A nanobody against a DUF4376 domain-containing protein

The starting design is a 113-residue nanobody that sits with its framework, CDR2 and CDR3 against a strand and nearby loops of its target, a DUF4376 domain-containing protein from Betaproteobacteria. Every structure and binding outcome here is computed rather than measured.

Target sequence: MTDTSFPSSDSATDLHDREIPETLHEDGLWRDSGWTARVIKNEDDDGWAVEMIRDGEPEPALVGPWTMGRNKKDPKPLDASAFNTLVKTASEVLRRHEQQLRAQLHKSLTVAAATGDGELKITLDIVPDEDEPYALLTALDAFGEQLAQVQVAVNFKLSKASAASWVENEFRRPS

Starting nanobody: EVQLVESGGGVVQPGGSLRLSCVASRIPLSLVTIAWYRQTPGNQRDWLATITKKGYKIYADSVKGRFTVSRDNAKNTVYLQMNSLRPEDTALYYCRDIMFGYWGQGTLVTVSS

Structure prediction before any mutation:
Amino acid sequence: MTDTSFPSSDSATDLHDREIPETLHEDGLWRDSGWTARVIKNEDDDGWAVEMIRDGEPEPALVGPWTMGRNKKDPKPLDASAFNTLVKTASEVLRRHEQQLRAQLHKSLTVAAATGDGELKITLDIVPDEDEPYALLTALDAFGEQLAQVQVAVNFKLSKASAASWVENEFRRPS
Amino acid sequence: EVQLVESGGGVVQPGGSLRLSCVASRIPLSLVTIAWYRQTPGNQRDWLATITKKGYKIYADSVKGRFTVSRDNAKNTVYLQMNSLRPEDTALYYCRDIMFGYWGQGTLVTVSS
């Protein structure tokens, strides 16, 4: 039978430097459908791991445990079934991380405006900065037009109570 | 029906000043919160400043220190004083009442040498 391909750990950073075909089906390196699975040896023990790398990305989306093959010397060979499962898992991990990041960087809620004025939408947006990150607290009226914005600390907690207080205080910057 | 009418736009050189007026009919401006906006062709409207019912003033960072909003209740008028004008301040300027959401036709400010 053909070559068993189990990349060594010294090639971990050069996946995009190798001219890997868009489709490749080897025991230790499987590329298909915009994903690459690579079986590698763990640095901390004698076990095996699998990296899932989305094409064009420098870092793995997922690194998970991998098992020994039948000969107890080599890792279990990749196959189509394992690869498809790994792709599904890695895709889910990426989706969840993106959702968590968006939820951390943008929050919104609705509070009552002054009597008879309907509802205001209050948003908090975290603006990343290497030296001094900050957040923006914004008020939108019932028609979606902005009527106030102030800078707040990145640890500001947006809640029904804090938003209502901000509106009641005439949109003054919270202390 | 509440009506707000903007005026005071014109052509000014960079570094110059203009004062925009927003005159209200049918309601005292002491009862409403008023905001100023501007828009350039093909872009979304930008919020600039708000003066609340109680007279507190809030500014967008892009205009803070250059623009000042104020209210004269006797004339039922809100002003936007614009100083140190730059070419990028060229836009159509609007005032708006948050209670009724009315937009006027705006007043044009052109900053050009």
């Amino acid at each position: 039978m053909t070559d068993t391909s189990f990349p060594s750990s010294d090639s971990a950073t050069d996946l995009h430097d190798r001219e890997i075909p868009e489709t490749l089906h080897e025991d230790g390196l499987w590329r298909d459908s915009g994903w690459t699975a690579r079986v590698i040896k763990n640095e901390d023990d004698d076990g095996w791991a699998v990296e899932m790398i989305r094409d064009g990305e420098p870092e793995p989306a997922l690194v998970g445990p991998w098992t020994m093959g039948r000969n107890k010397k080599d890792p279990k060979p990749l196959d189509a079934s394992a690869f498809n499962t790994l792709v599904k898992t890695a895709s889910e991990v990426l989706r969840r991380h993106e959702q968590q990041l968006r939820a951390q960087l943008h929050k919104s809620l609705t509070v009552a405006a002054a009597t008879g004025d309907g509802e205001l939408k209050i948003t908090l947006d975290i603006v990343p900065d290497e030296d001094e990150p900050y957040a923006l607290l914004t008020a939108l009226d019932a028609f979606g037009e902005q009527l106030a914005q102030v800078q707040v600390a990145v640890n500001f907690k947006l809640s029904k109570a804090s938003a209502a207080s901000w509106v009641e205080n005439e949109f003054r910057r919270p202390s | 029906e509440v009506q707000l009418v903007e005026s005071g736009g014109g052509v000014v050189q960079p570094g110059g000043s203009l004062r925009l007026s927003c005159v209200a009919s049918r309601i005292p401006l002491s009862l409403v919160t008023i905001a100023w906006y501007r828009q350039t062709p093909g872009n979304q409207r930008d919020w600039l400043a708000t003066i609340t019912k109680k007279g507190y003033k809030i500014y967008a960072d892009s205009v803070k220190g250059r623009f000042t909003v104020s209210r004269d209740n006797a004339k039922n008028t809100v002003y936007l004083q614009m100083n140190s004008l730059r070419p990028e301040d060229t836009a159509l300027y609007y005032c708006r009442d948050i209670m009724f959401g009315y937009w006027g036709q705006g007043t044009l400010v052109t900053v050009s040498s």

Residues are numbered sequentially along each chain, not by an antibody scheme. The binder's Trp47 lies along target Gln146 to Gln149, and its Tyr37, Trp47 and Thr50 hydrogen-bond to the backbone of that stretch. In CDR2, Thr52, Lys54, Tyr56 and Ile58 meet the target loop bearing Glu170, Phe171 and Arg172. In CDR3, Arg96 forms a salt bridge with target Asp141, and Ile98 rests on target Leu147. Framework Trp103 leans against target Glu145. Each mutant is built on the incumbent, the best design so far, and compared with it.

Tyr56→Ser/Tyr59→Leu/Arg96→Gln is predicted to bind far more weakly than the starting design. Tyr56 had covered target Glu170 and Arg172, Tyr59 had grazed target Gln149, and Arg96 had paired with target Asp141. The mutant cannot be placed reliably, so its contacts are unknown. Losing an aromatic surface and a charge pair could both hurt, but the swaps cannot be separated.

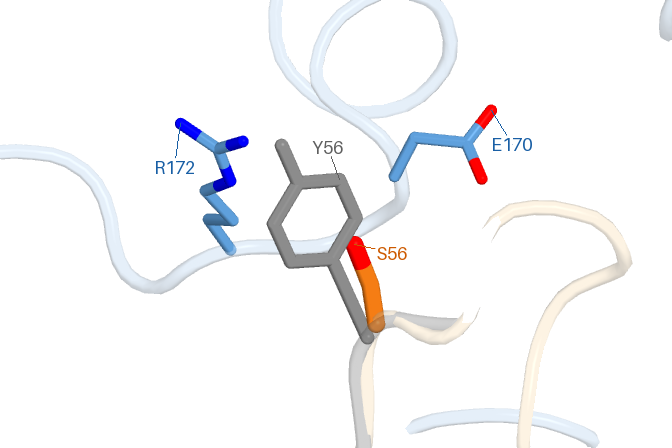
Tyr56→Ser is overlaid on the earlier pose beside target Glu170 and Arg172, with the old side chain gray, the new one orange and target residues blue. Dashes in these pictures mark polar contacts in a single prediction; the discussion ignores those that don't recur across predictions.

Lys54→Arg/Ile98→Val scores far below the starting design. The original side chains lie against target Glu170 and Leu147 respectively, and no dependable pose emerges for their replacements. Both swaps are conservative, though valine may be too short to cover Leu147 well.

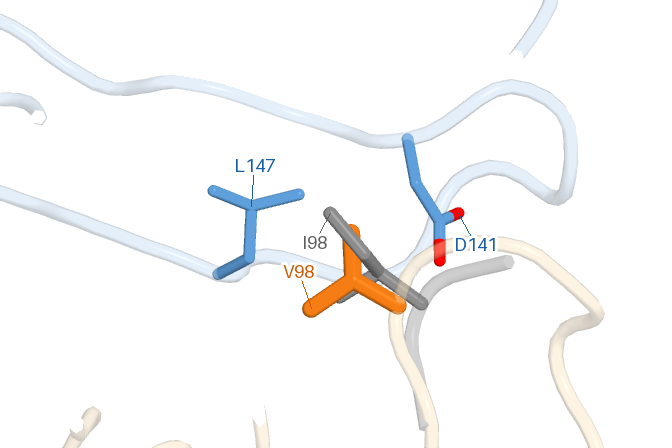
Ile98→Val is overlaid on the earlier pose near target Asp141 and Leu147.

With Lys57→Thr, predicted affinity rises, and this mutant becomes the incumbent. Neither side chain at this CDR2 position keeps a steady contact with the target, so contacts do not explain the gain. Threonine favors extended backbone and might steady the neighboring residues that do reach the target.

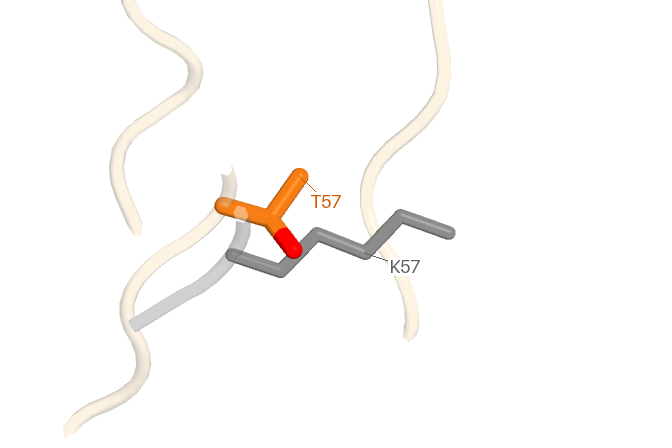
Lys57→Thr is shown with no target residue near enough to draw.

Thr52→Val is predicted to bind worse than the incumbent. Threonine hydrogen-bonds to target Glu170, whereas valine only presses against Glu170 and Phe171. The two side chains are nearly the same shape, so the likely cost is putting a methyl group in place of a hydroxyl beside a carboxylate.

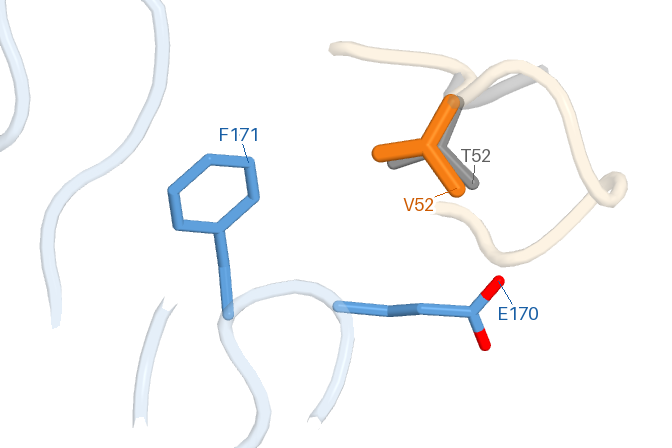
Thr52→Val is shown with target Glu170 and Phe171.

Ile98→Leu scores below the incumbent. Isoleucine here touches both target Asp141 and Leu147, while leucine keeps only Leu147. Elsewhere, binder Lys53 reaches target Thr115 and binder Lys54 gains a backbone hydrogen bond to target Glu170, without making up the difference. Since the swap only moves a branch, this site appears to care about shape as well as hydrophobicity.

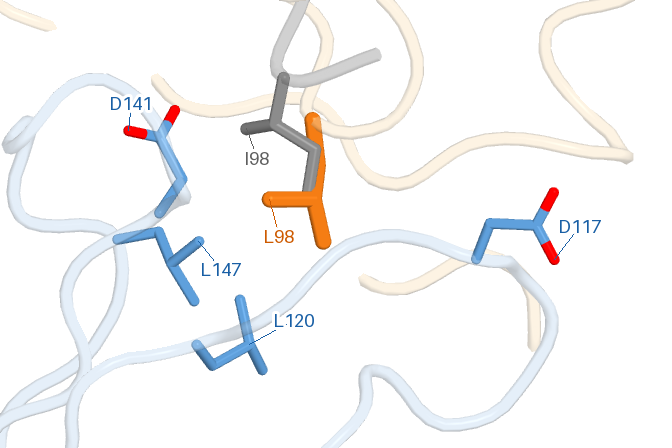
Ile98→Leu is shown among target Asp117, Leu120, Asp141 and Leu147.

Thr33→Ile/Ile58→Asn is predicted to bind more tightly, and both swaps join Thr57 in the incumbent. In CDR1, Thr33 had no lasting contact, and Ile33 just brushes target Asp117 and Phe171. Ile58 had rested on Phe171, while Asn58 lies against target Ala148 and hydrogen-bonds to the backbone of Gln149. Binder Lys54 also gains a backbone hydrogen bond to target Glu170, and binder Met99 meets target Gly116. An amide plausibly suits the exposed backbone of a strand, but neither swap can take the credit alone.

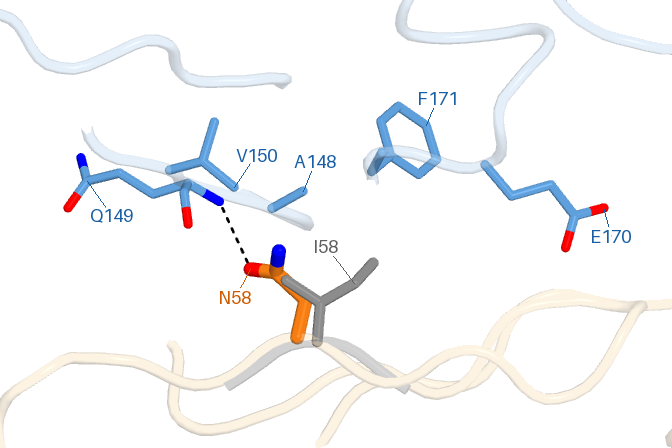
Ile58→Asn is shown with target Ala148, Gln149, Val150, Glu170 and Phe171.

For Lys53→Thr/Ile98→Val, predicted affinity falls steeply. In the incumbent, Lys53 of CDR2 forms a salt bridge with target Asp117, and Ile98 sits against target Asp141 and Leu147. The mutant has no trustworthy pose. Val98 has now appeared in two large losses, which casts suspicion on it without isolating it.

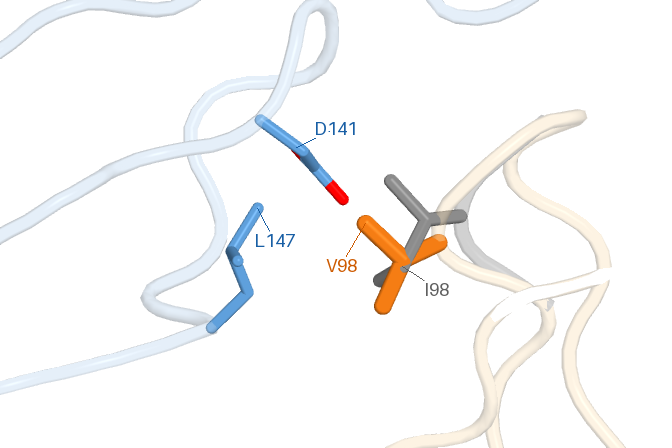
Ile98→Val is superimposed on the earlier pose with target Asp141 and Leu147.

Leu31→Ser/Thr52→Gly/Lys53→Thr scores above the incumbent and replaces it, with all three swaps carried forward. Position 31 in CDR1 makes no steady contact before or after. Gly52 gives up the threonine's hydrogen bond to target Glu170 and hardly reaches that residue. Thr53 loses the lysine's salt bridge to target Asp117 but settles against Glu170, hydrogen-bonding to it through both backbone and side chain.

Around them, binder Lys54 and Tyr56 lose their hold on Glu170, while binder Ile33, Asn58 and Ile98 gain contact with target Glu170, Val150 and Phe171 respectively. One reading is that glycine gives the loop room to bring Thr53 onto the glutamate. Thr53 is at least acceptable in this setting, which adds to the suspicion of Val98 in the previous mutant.

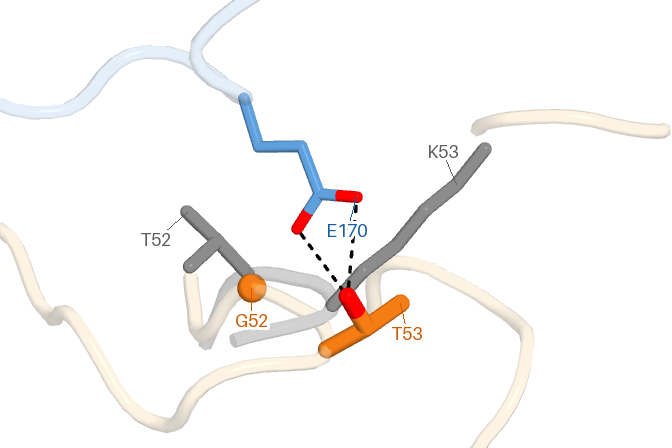
Lys53→Thr and Thr52→Gly are shown by target Glu170, with the old binder overlaid on the new pose.

Tyr56→Thr is predicted to bind more weakly. The tyrosine lies against target Arg172 and hydrogen-bonds to it, while threonine keeps the contact without the bond. Binder Asn58 also slips off target Val150. Both side chains carry a hydroxyl, so the reach and flat ring of tyrosine probably make the difference.

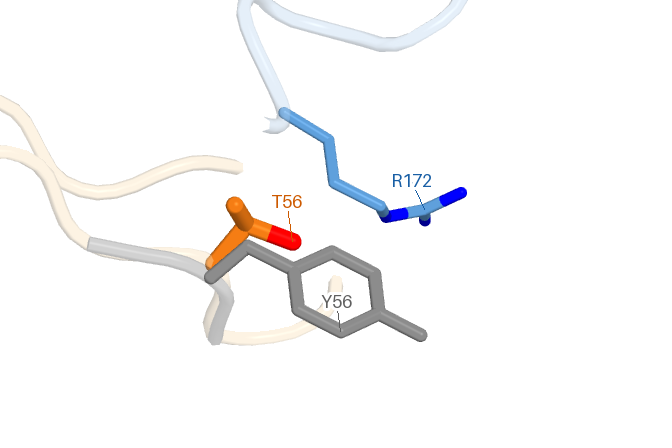
Tyr56→Thr is shown next to target Arg172.

Ile33→His scores far below the incumbent. Histidine touches the same target residues as isoleucine, Glu170 and Phe171, but the surroundings shift. Binder Arg45 loses a salt bridge to target Glu145, and binder Thr53 and Asn58 no longer sit snugly on target Glu170 and Val150. New contacts from binder Tyr37 to Glu145 and from binder Lys54 to Glu170 do not compensate. A polar ring may fit poorly beside Phe171 and displace its neighbors.

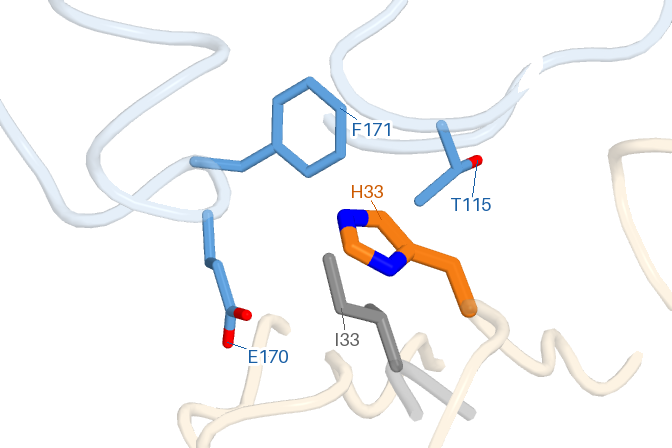
Ile33→His is shown with target Thr115, Glu170 and Phe171.

With Asn58→Arg/Tyr59→Gln, predicted affinity falls sharply. The incumbent's Asn58 hydrogen-bonds to the backbones of target Gln149 and Phe171 and lies against Gln149 and Val150, while its Tyr59 only skims Gln149. No reliable placement is found for the mutant. Arginine is probably too long to bridge strand and loop in the same way, although the swap at 59 may contribute.

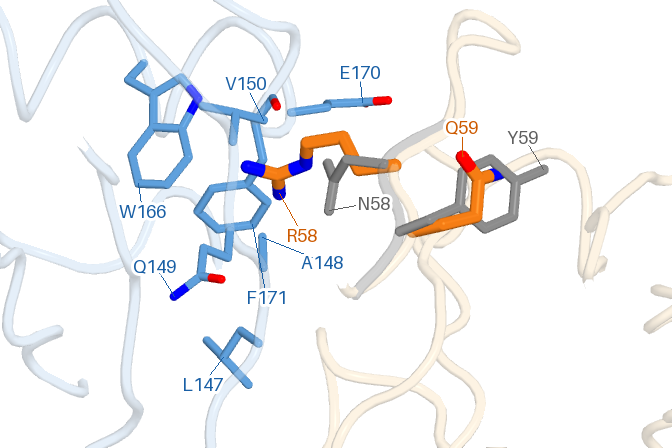
Asn58→Arg and Tyr59→Gln are overlaid on the earlier pose near target Leu147 to Val150, Trp166, Glu170 and Phe171.

Ser30→Asp/Asn58→Ile/Ile98→Gly is predicted to bind much worse. Position 30 in CDR1 has no steady target contact in either form. Ile58 touches target Val150 and Phe171 but lacks the asparagine's hydrogen bonds. Where Ile98 had covered target Leu147 and Phe171, glycine scarcely reaches Asp141 and Leu147. Binder Ile33 and Thr53 loosen from target Glu170 as binder Lys54 moves onto it, and at target Glu145 binder Arg45 loses its salt bridge as binder Arg96 gains contact. The changes at 58 and 98 are both credible causes.

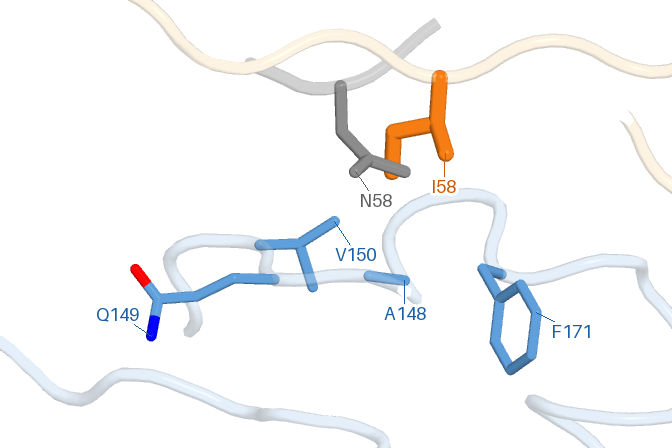
Asn58→Ile is shown with target Ala148, Gln149, Val150 and Phe171.

Thr57→Lys/Asn58→Ile scores far below the incumbent. Its pose is too uncertain to read, but isoleucine cannot supply the side-chain hydrogen bonds that Asn58 makes to the backbone of target Gln149 and Phe171. Thr57 has no steady contact to lose, yet restoring lysine undoes an earlier predicted gain, so both reversions may count.

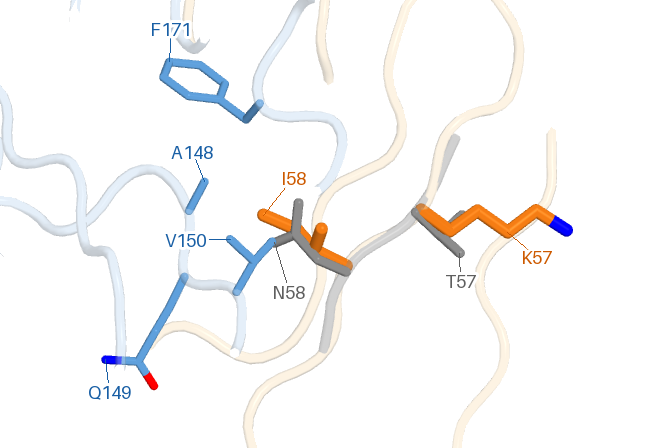
Asn58→Ile and Thr57→Lys are overlaid on the earlier pose by target Ala148, Gln149, Val150 and Phe171.

Gly52→Tyr/Tyr56→Glu/Ile98→Trp is predicted to bind far more weakly. In the incumbent these positions lie by target Glu170, Arg172 and the Leu147–Phe171 patch respectively, and the mutant yields no convincing pose. Large rings at 52 and 98 may crowd the interface. Glutamate could in principle pair with Arg172, but nothing here shows that it does.

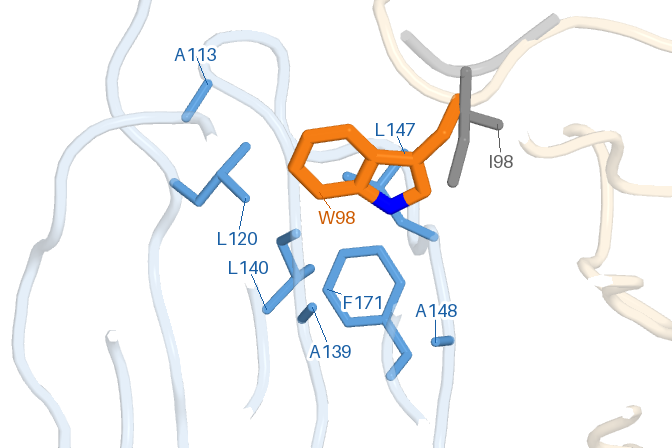
Ile98→Trp is overlaid on the earlier pose among target residues including Leu120, Leu147 and Phe171.

With Lys54→Arg/Arg96→Lys, predicted affinity falls a long way. Position 54 still only grazes target Glu170, Lys96 keeps the salt bridge to target Asp141, and binder Tyr37 gains contact with target Glu145. These contacts do not explain so large a loss, and preserving both charges is evidently not enough.

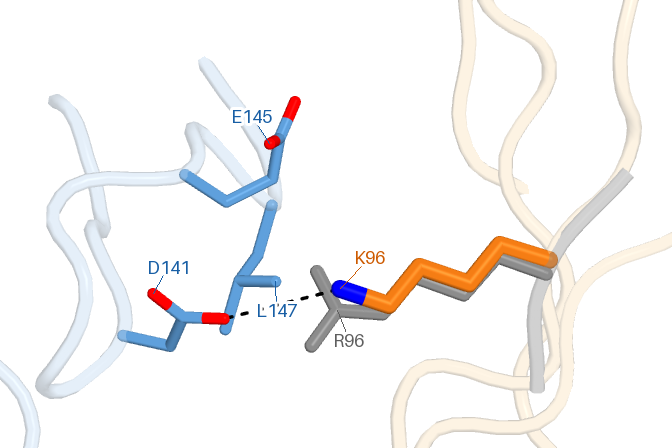
Arg96→Lys is shown with target Asp141, Glu145 and Leu147.

The best design overall carries Leu31→Ser/Thr33→Ile/Thr52→Gly/Lys53→Thr/Lys57→Thr/Ile58→Asn. It is predicted to bind far better than the starting design, and its interface is modelled with confidence.

Final nanobody: EVQLVESGGGVVQPGGSLRLSCVASRIPLSSVIIAWYRQTPGNQRDWLATIGTKGYTNYADSVKGRFTVSRDNAKNTVYLQMNSLRPEDTALYYCRDIMFGYWGQGTLVTVSS

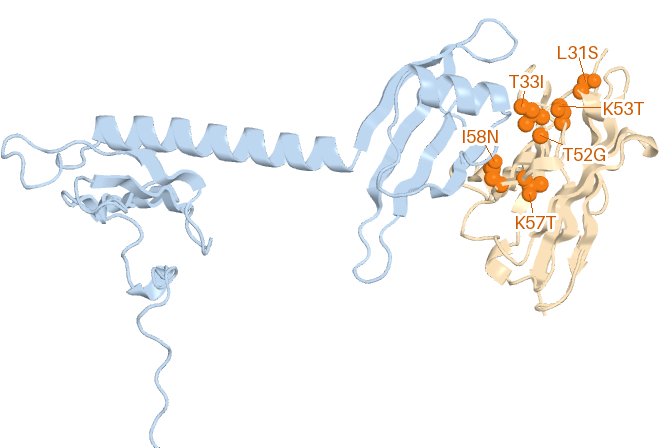
The final complex is shown with the target pale blue, the binder pale orange and the side chains that differ from the start as orange spheres.

The predictions favor a binder that hydrogen-bonds to the target's backbone from Gln146 to Gln149 while holding the loop from Glu170 to Arg172. The binder's Tyr37, Trp47 and Thr50 line the first stretch, and its Arg45 and Trp103 meet target Glu145, though none of these is varied here. A short amide at binder position 58 links strand to loop. Isoleucines at 33 and 98 cover target Phe171, with Ile98 also on Leu147. On the polar side, the favored binder has Thr53 beside Gly52 for target Glu170, Tyr56 for target Arg172 and Arg96 for target Asp141. Binder Lys64 lies near target Arg173, a possible repulsion that remains untested.

Single swaps support Ile33, Tyr56, Thr57 and Ile98, while the case for Gly52, Thr53, Asn58 and Arg96 rests on contacts and combined swaps. The predictions argue against histidine at binder position 33, valine at 52, a short side chain at 56 and, less directly, replacing Asn58 or Arg96. Conservative swaps deserve caution too: every mutant that replaces Ile98 scores below its incumbent, even the one that only substitutes leucine.